The target is a STAS domain-containing protein from Armatimonadota.

Target sequence: MYLLSLHEDRSLIEASLGGRVTADEVSVLLDEIDEIVDQFESQGFSLLIDHSLAKTMDQHARAQLADLKDACLSRGAMKIVTVVASDEEVARNVNERFHWAMEGREQYVLDSSRIEWPATKVARTSLAA

Starting binder sequence: SMTLEEAFKYLEKDGATYLLVYFDEKGEIFGFNVVFKDGKVILIPLDPDKKISPEDFKEMMDWLLATLKKIAERLKAEDNN

Co-folded model of the target and the binder:
Amino acid sequence: MYLLSLHEDRSLIEASLGGRVTADEVSVLLDEIDEIVDQFESQGFSLLIDHSLAKTMDQHARAQLADLKDACLSRGAMKIVTVVASDEEVARNVNERFHWAMEGREQYVLDSSRIEWPATKVARTSLAA
Amino acid sequence: SMTLEEAFKYLEKDGATYLLVYFDEKGEIFGFNVVFKDGKVILIPLDPDKKISPEDFKEMMDWLLATLKKIAERLKAEDNN
């Protein structure tokens, strides 16, 4: 299961994952994000993925999540931050996504409260109003 | 345990407009959507081949509400002033 939150004032898309995450759920999540990204066209956005509270994430779901990150980076994501449950997961994800992690385009953390987001140059009125 | 009606009332107080629950042919829950008044949409798609006990459903709802509180608290960290 997932919660998708749009923070237009910060150009931030936040996806929170819970329970048993499946590849189909991640595919649906990507479709939702693609629709939102169309609203940010010509301006950058950032992505926060929090799966630290997920009970399980199988190999297919992990692969689909990597594809989601690749798609978002190609669509203009300035930074993707992923909140994970342990230091072992941090190390694994950094190793699997090494070139993006070394370029500072991807970051893996245990706590979302210490993230420094890229500044945006354009503020827009919320579409949720 | 929490009933579906109790879960919906709890989400309504937190700003949810409605809850859609998906059932299989045996009456087991396999997914739900939550729509909020501010236009946020939560899609919680589940594999239709999975069975969800009332206990698992309650855990999912507790996760959802804890997650919403966590997001709200981070945004309220008052560094927007």

All structures and binding outcomes here come from computer predictions of the complex, not from measurements.

What happens when the starting binder, our first parent, takes L46F+L64P?

Result: The pair is predicted to impair binding. In the parent, loop residue L46 grazes target E25, and L64 in helix 2 rests against target L3. The variant cannot be placed reliably on the target. Proline may disrupt the helix, but this variant cannot separate the two edits.

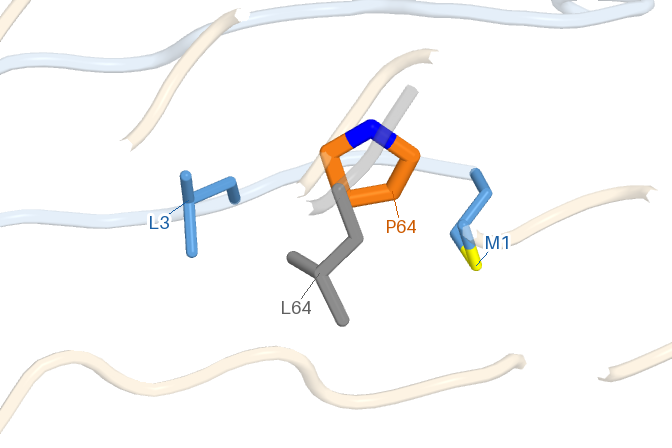
L64P near target M1 and L3, with the old side chain in gray, the new one in orange and target residues in blue. Only one of the repeated predictions is pictured each time, with dashes for its possible hydrogen bonds; the description keeps to bonds found in a majority of the models.

How does I44L+R74A fare?

Result: It underperforms in silico. The parent's I44, in strand 3, touches target M1, while its R74, in helix 2, forms a salt bridge with target E14. Reshaping the first or removing the second's charge could explain why no dependable binding mode emerges.

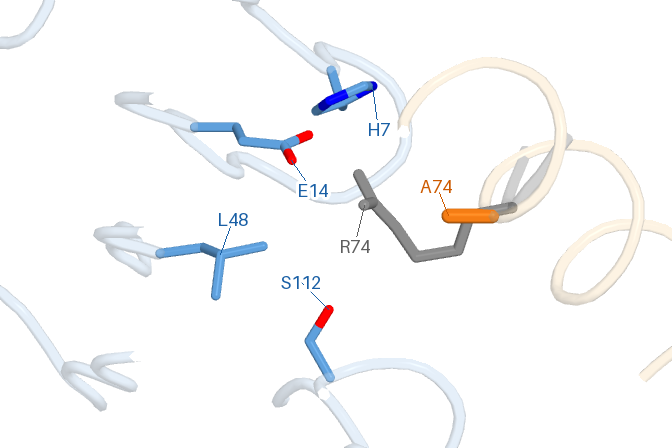
R74A beside target H7, E14, L48 and S112.

What does L68Y do in helix 2?

Result: This variant is expected to be a weaker binder. The parent's leucine makes a hydrophobic contact with target L3. Tyrosine leaves the pose uncertain, perhaps because it is too bulky or polar for that spot.

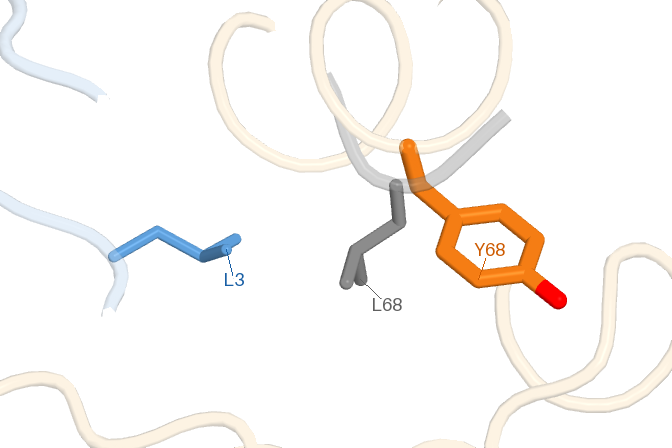
L68Y next to target L3.

What about R74H?

Result: The edit is predicted to impair binding. Histidine is shorter than arginine and mostly uncharged, so it probably cannot sustain the salt bridge to target E14. The modelled complex is too uncertain to check.

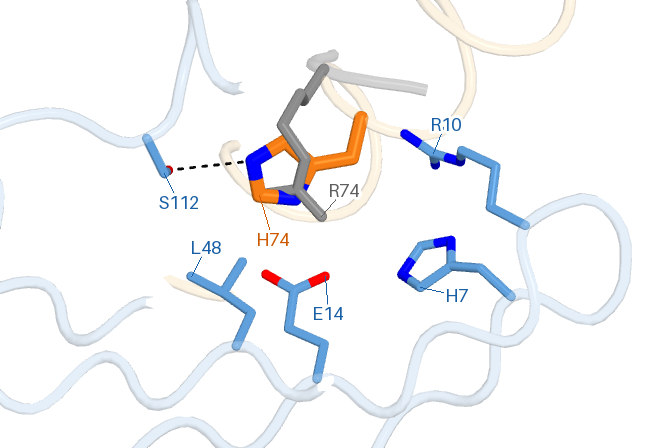
R74H with target H7, R10, E14, L48 and S112.

How does L46F behave on its own?

Result: Predicted binding is about unchanged, and the parent stays. Leucine only brushes target E25, and phenylalanine finds no consistent partner. This suggests that L64P was the main problem in the first variant.

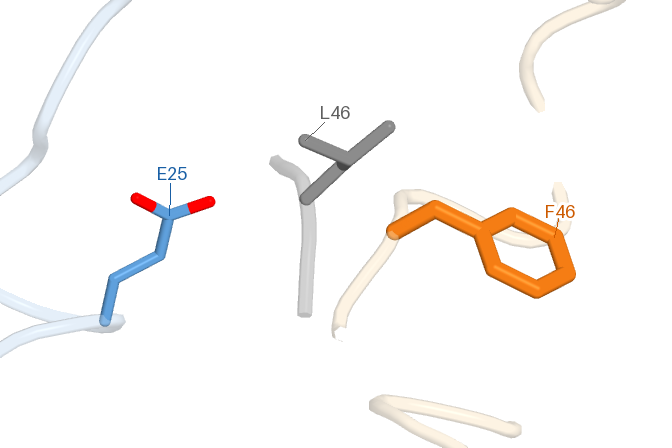
L46F near target E25.

Where does L68I+R74Q lead?

Result: The variant underperforms in silico, with no trustworthy pose. Isoleucine changes the shape offered to target L3, and glutamine lacks the charge that paired with target E14. Either could be responsible.

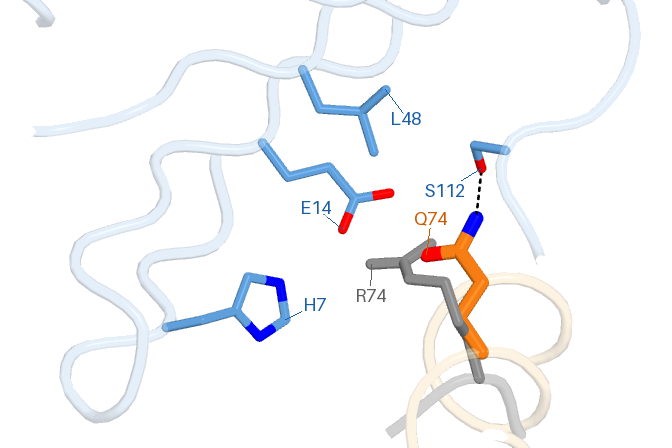
R74Q among target H7, E14, L48 and S112.

What is the effect of I71P in helix 2?

Result: A weaker binder is expected. The parent's I71 lies against target E14, whereas the variant has no clear placement. Proline lacks the backbone NH used in helical hydrogen bonds, so it may distort the helix as well as alter that contact.

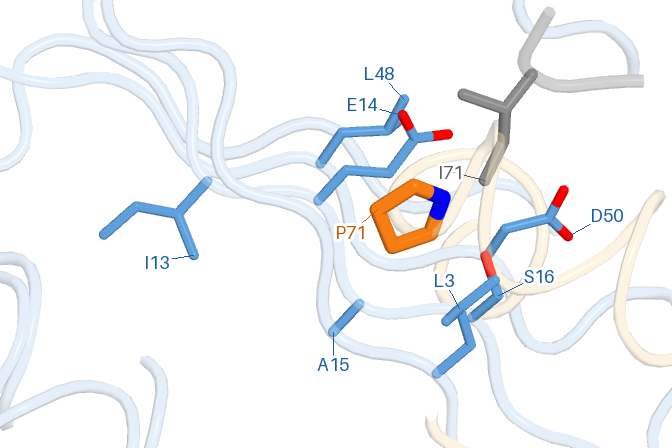
I71P overlaid on the parent's pose, near target residues including L3, E14, S16 and D50.

How does E59T+R74L compare with the parent?

Result: It is predicted to impair binding. Both edits remove helix 2 charges that form salt bridges in the parent, E59 with target K55 and R74 with target E14. That plausibly explains the uncertain docking, though each edit's share is unknown.

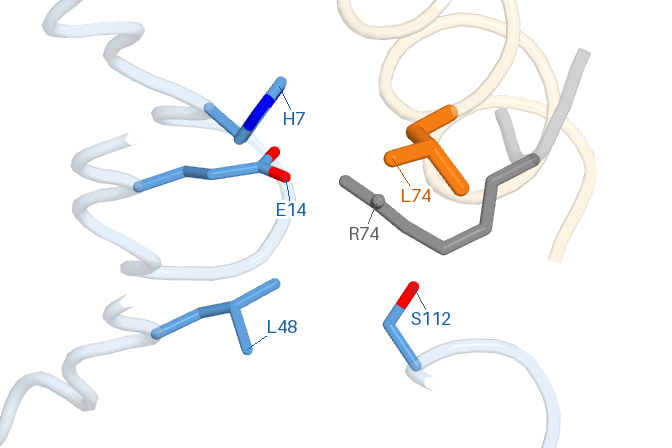
R74L superimposed on the parent's pose, with target H7, E14, L48 and S112.

What does K70F bring to helix 2?

Result: It underperforms in silico. The parent's lysine pairs with negatively charged target D50. Phenylalanine offers that carboxylate no countercharge, which may be why the prediction finds no convincing arrangement.

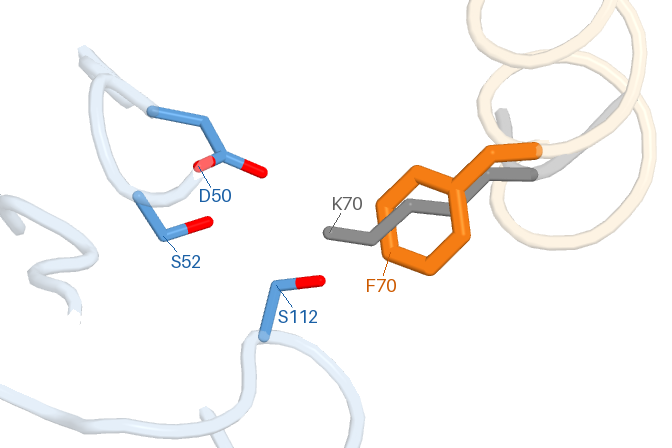
K70F placed on the parent's pose, beside target D50, S52 and S112.

What happens with R74K?

Result: This variant is expected to bind more weakly. Lysine keeps the positive charge, yet the pose becomes unreliable. Pairing with target E14 may depend on arginine's longer reach and its broad, hydrogen-bonding guanidinium group.

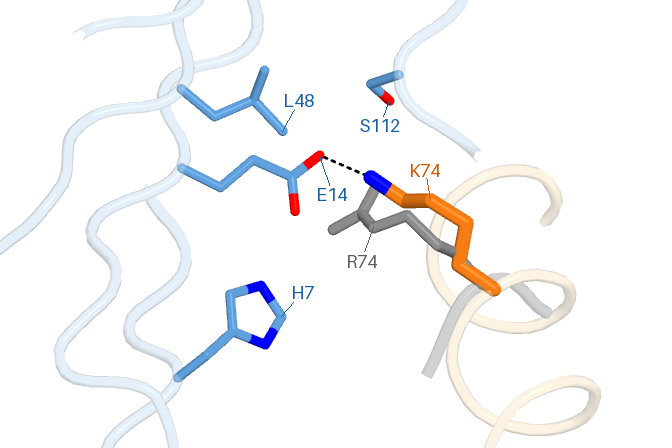
R74K alongside target H7, E14, L48 and S112.

How does the binder respond to W63G?

Result: The edit is predicted to impair binding. From helix 2, the parent's tryptophan spreads across target M1, Y2, S16, L17, G18 and L53. Glycine has no side chain to cover this patch and tends to loosen helices, both likely reasons that no well-defined complex appears.

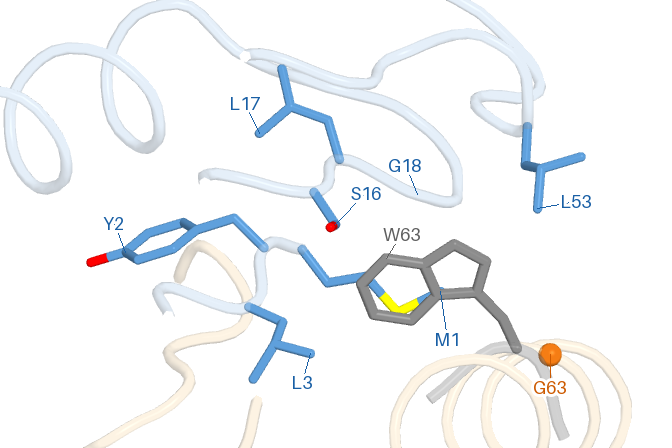
W63G overlaid on the parent's pose, with target M1, Y2, L3, S16, L17, G18 and L53.

And what about I71Y?

Result: It underperforms in silico. As with proline here, isoleucine's contact with target E14 gives way to an uncertain pose. The site may prefer a compact hydrophobic side chain on an intact helix.

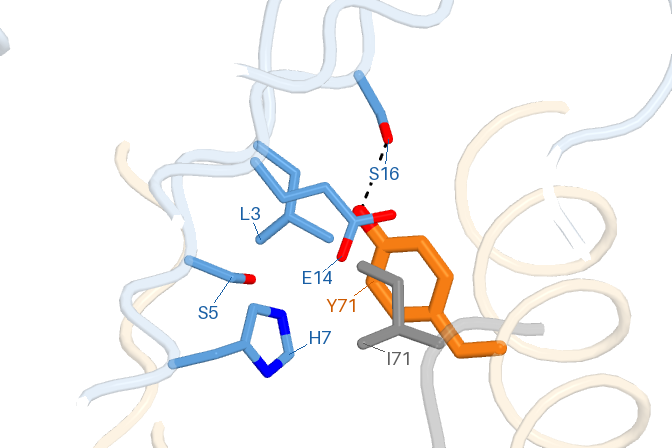
I71Y near target L3, S5, H7, E14 and S16.

What comes of T67R+K70H in helix 2?

Result: The variant is expected to be a weaker binder. The parent's T67 lightly touches target L3 and S16, and its K70 bridges to target D50. Arginine might crowd the first site and histidine might lose the charge pair, but there is no reliable pose to tell us.

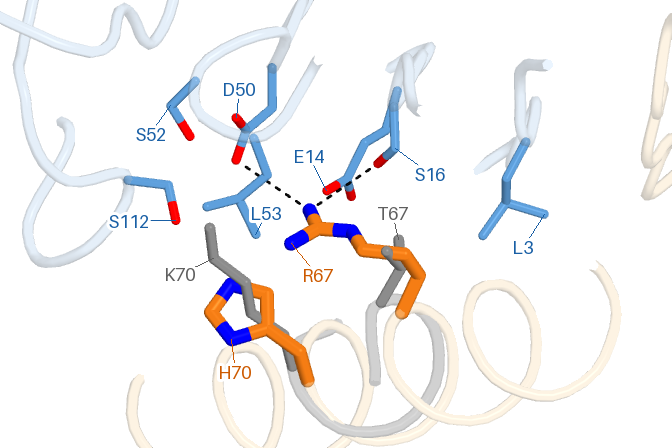
T67R+K70H with target residues including L3, S16, D50 and S52.

How does E59D+R74Y turn out?

Result: The pair is predicted to impair binding, leaving the binder's placement in doubt. Aspartate keeps its charge but has less reach toward target K55, while tyrosine cannot form a salt bridge with target E14. The two effects cannot be separated here.

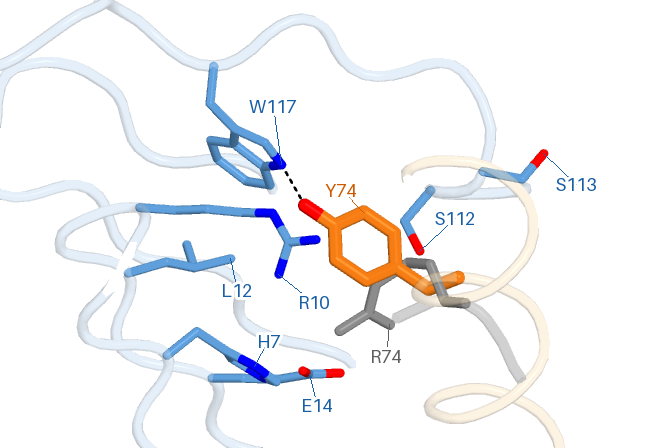
R74Y amid target residues including H7, R10, E14 and W117.

What does the loop edit L46Y do?

Result: It outperforms the parent in silico and is carried forward. Leucine's glancing contact with target E25 disappears, tyrosine makes no persistent contact of its own, and the binder shifts on the target. Since phenylalanine made little difference here, the hydroxyl may matter, but the contacts do not explain the gain.

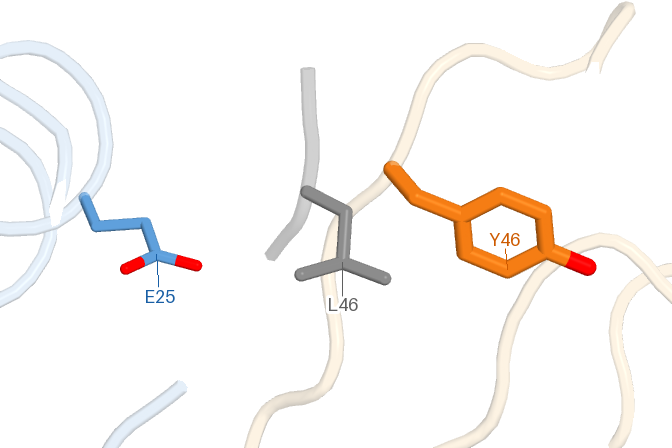
L46Y beside target E25.

What happens when A16G+A66K is added to the L46Y parent?

Result: The pair is predicted to improve binding greatly, and both edits are kept. Neither alanine had a steady contact with the target. Now the binder's G16, in a loop, skims target L6, and its K66, in helix 2, just reaches target L53.

Larger changes appear elsewhere as the pose shifts. Binder D14 gains a salt bridge with target R10, binder T17 forms a backbone hydrogen bond with target L6, and binder Y18 settles against target L3. Glycine's flexibility might help the adjoining strand align with the target, but neither edit was tried alone, so the credit belongs to the pair.

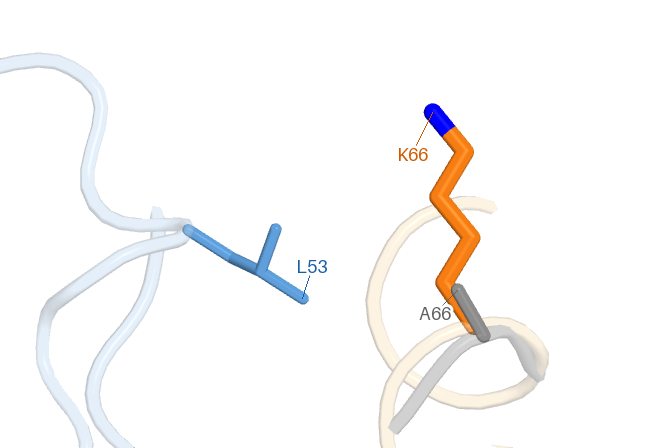
A66K next to target L53.

The best design overall is A16G+L46Y+A66K. It is expected to be a much stronger binder than the starting design, and its interface is predicted with confidence.

Final binder sequence: SMTLEEAFKYLEKDGGTYLLVYFDEKGEIFGFNVVFKDGKVILIPYDPDKKISPEDFKEMMDWLLKTLKKIAERLKAEDNN

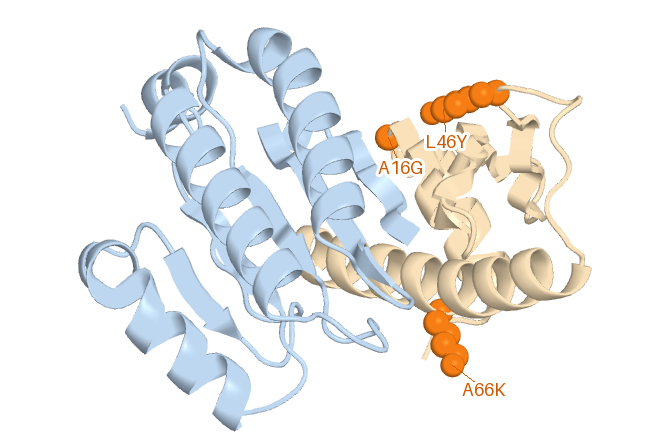
The whole final complex, with the target in pale blue, the binder in pale orange and side chains that differ from the start as orange spheres.

So what does this target want? The predictions favor a binder that presents both a strand and a helix. In the final model, binder T17, L19 and V21 in strand 1 form backbone hydrogen bonds with target L6, L4 and Y2, respectively. The binder's aromatics add packing: Y18 against target L3, S5 and H7, Y22 against target M1, and F23 against target Y2, E25 and V28.

On helix 2, the predictions favor a large aromatic, W63, over the target's N-terminal residues and S16 to G18. Aliphatic side chains surround it, with M60 on target M1, L64 on target L3 and I71 against target E14. Leucine is also preferred to tyrosine at binder position 68. Complementary charges complete the interface: binder E59 with target K55, binder K70 with target D50, binder R74 with target E14, and binder D14, E78 and D79 with target R10.

The predictions argue against proline in helix 2, stripping away W63, tyrosine at 68 or 71, an aromatic at 70, and replacing R74, even with lysine. They favor keeping that core and making changes at its margins, here tyrosine at 46 and glycine at 16 together with lysine at 66, where side chains with little direct contact accompany a better predicted fit.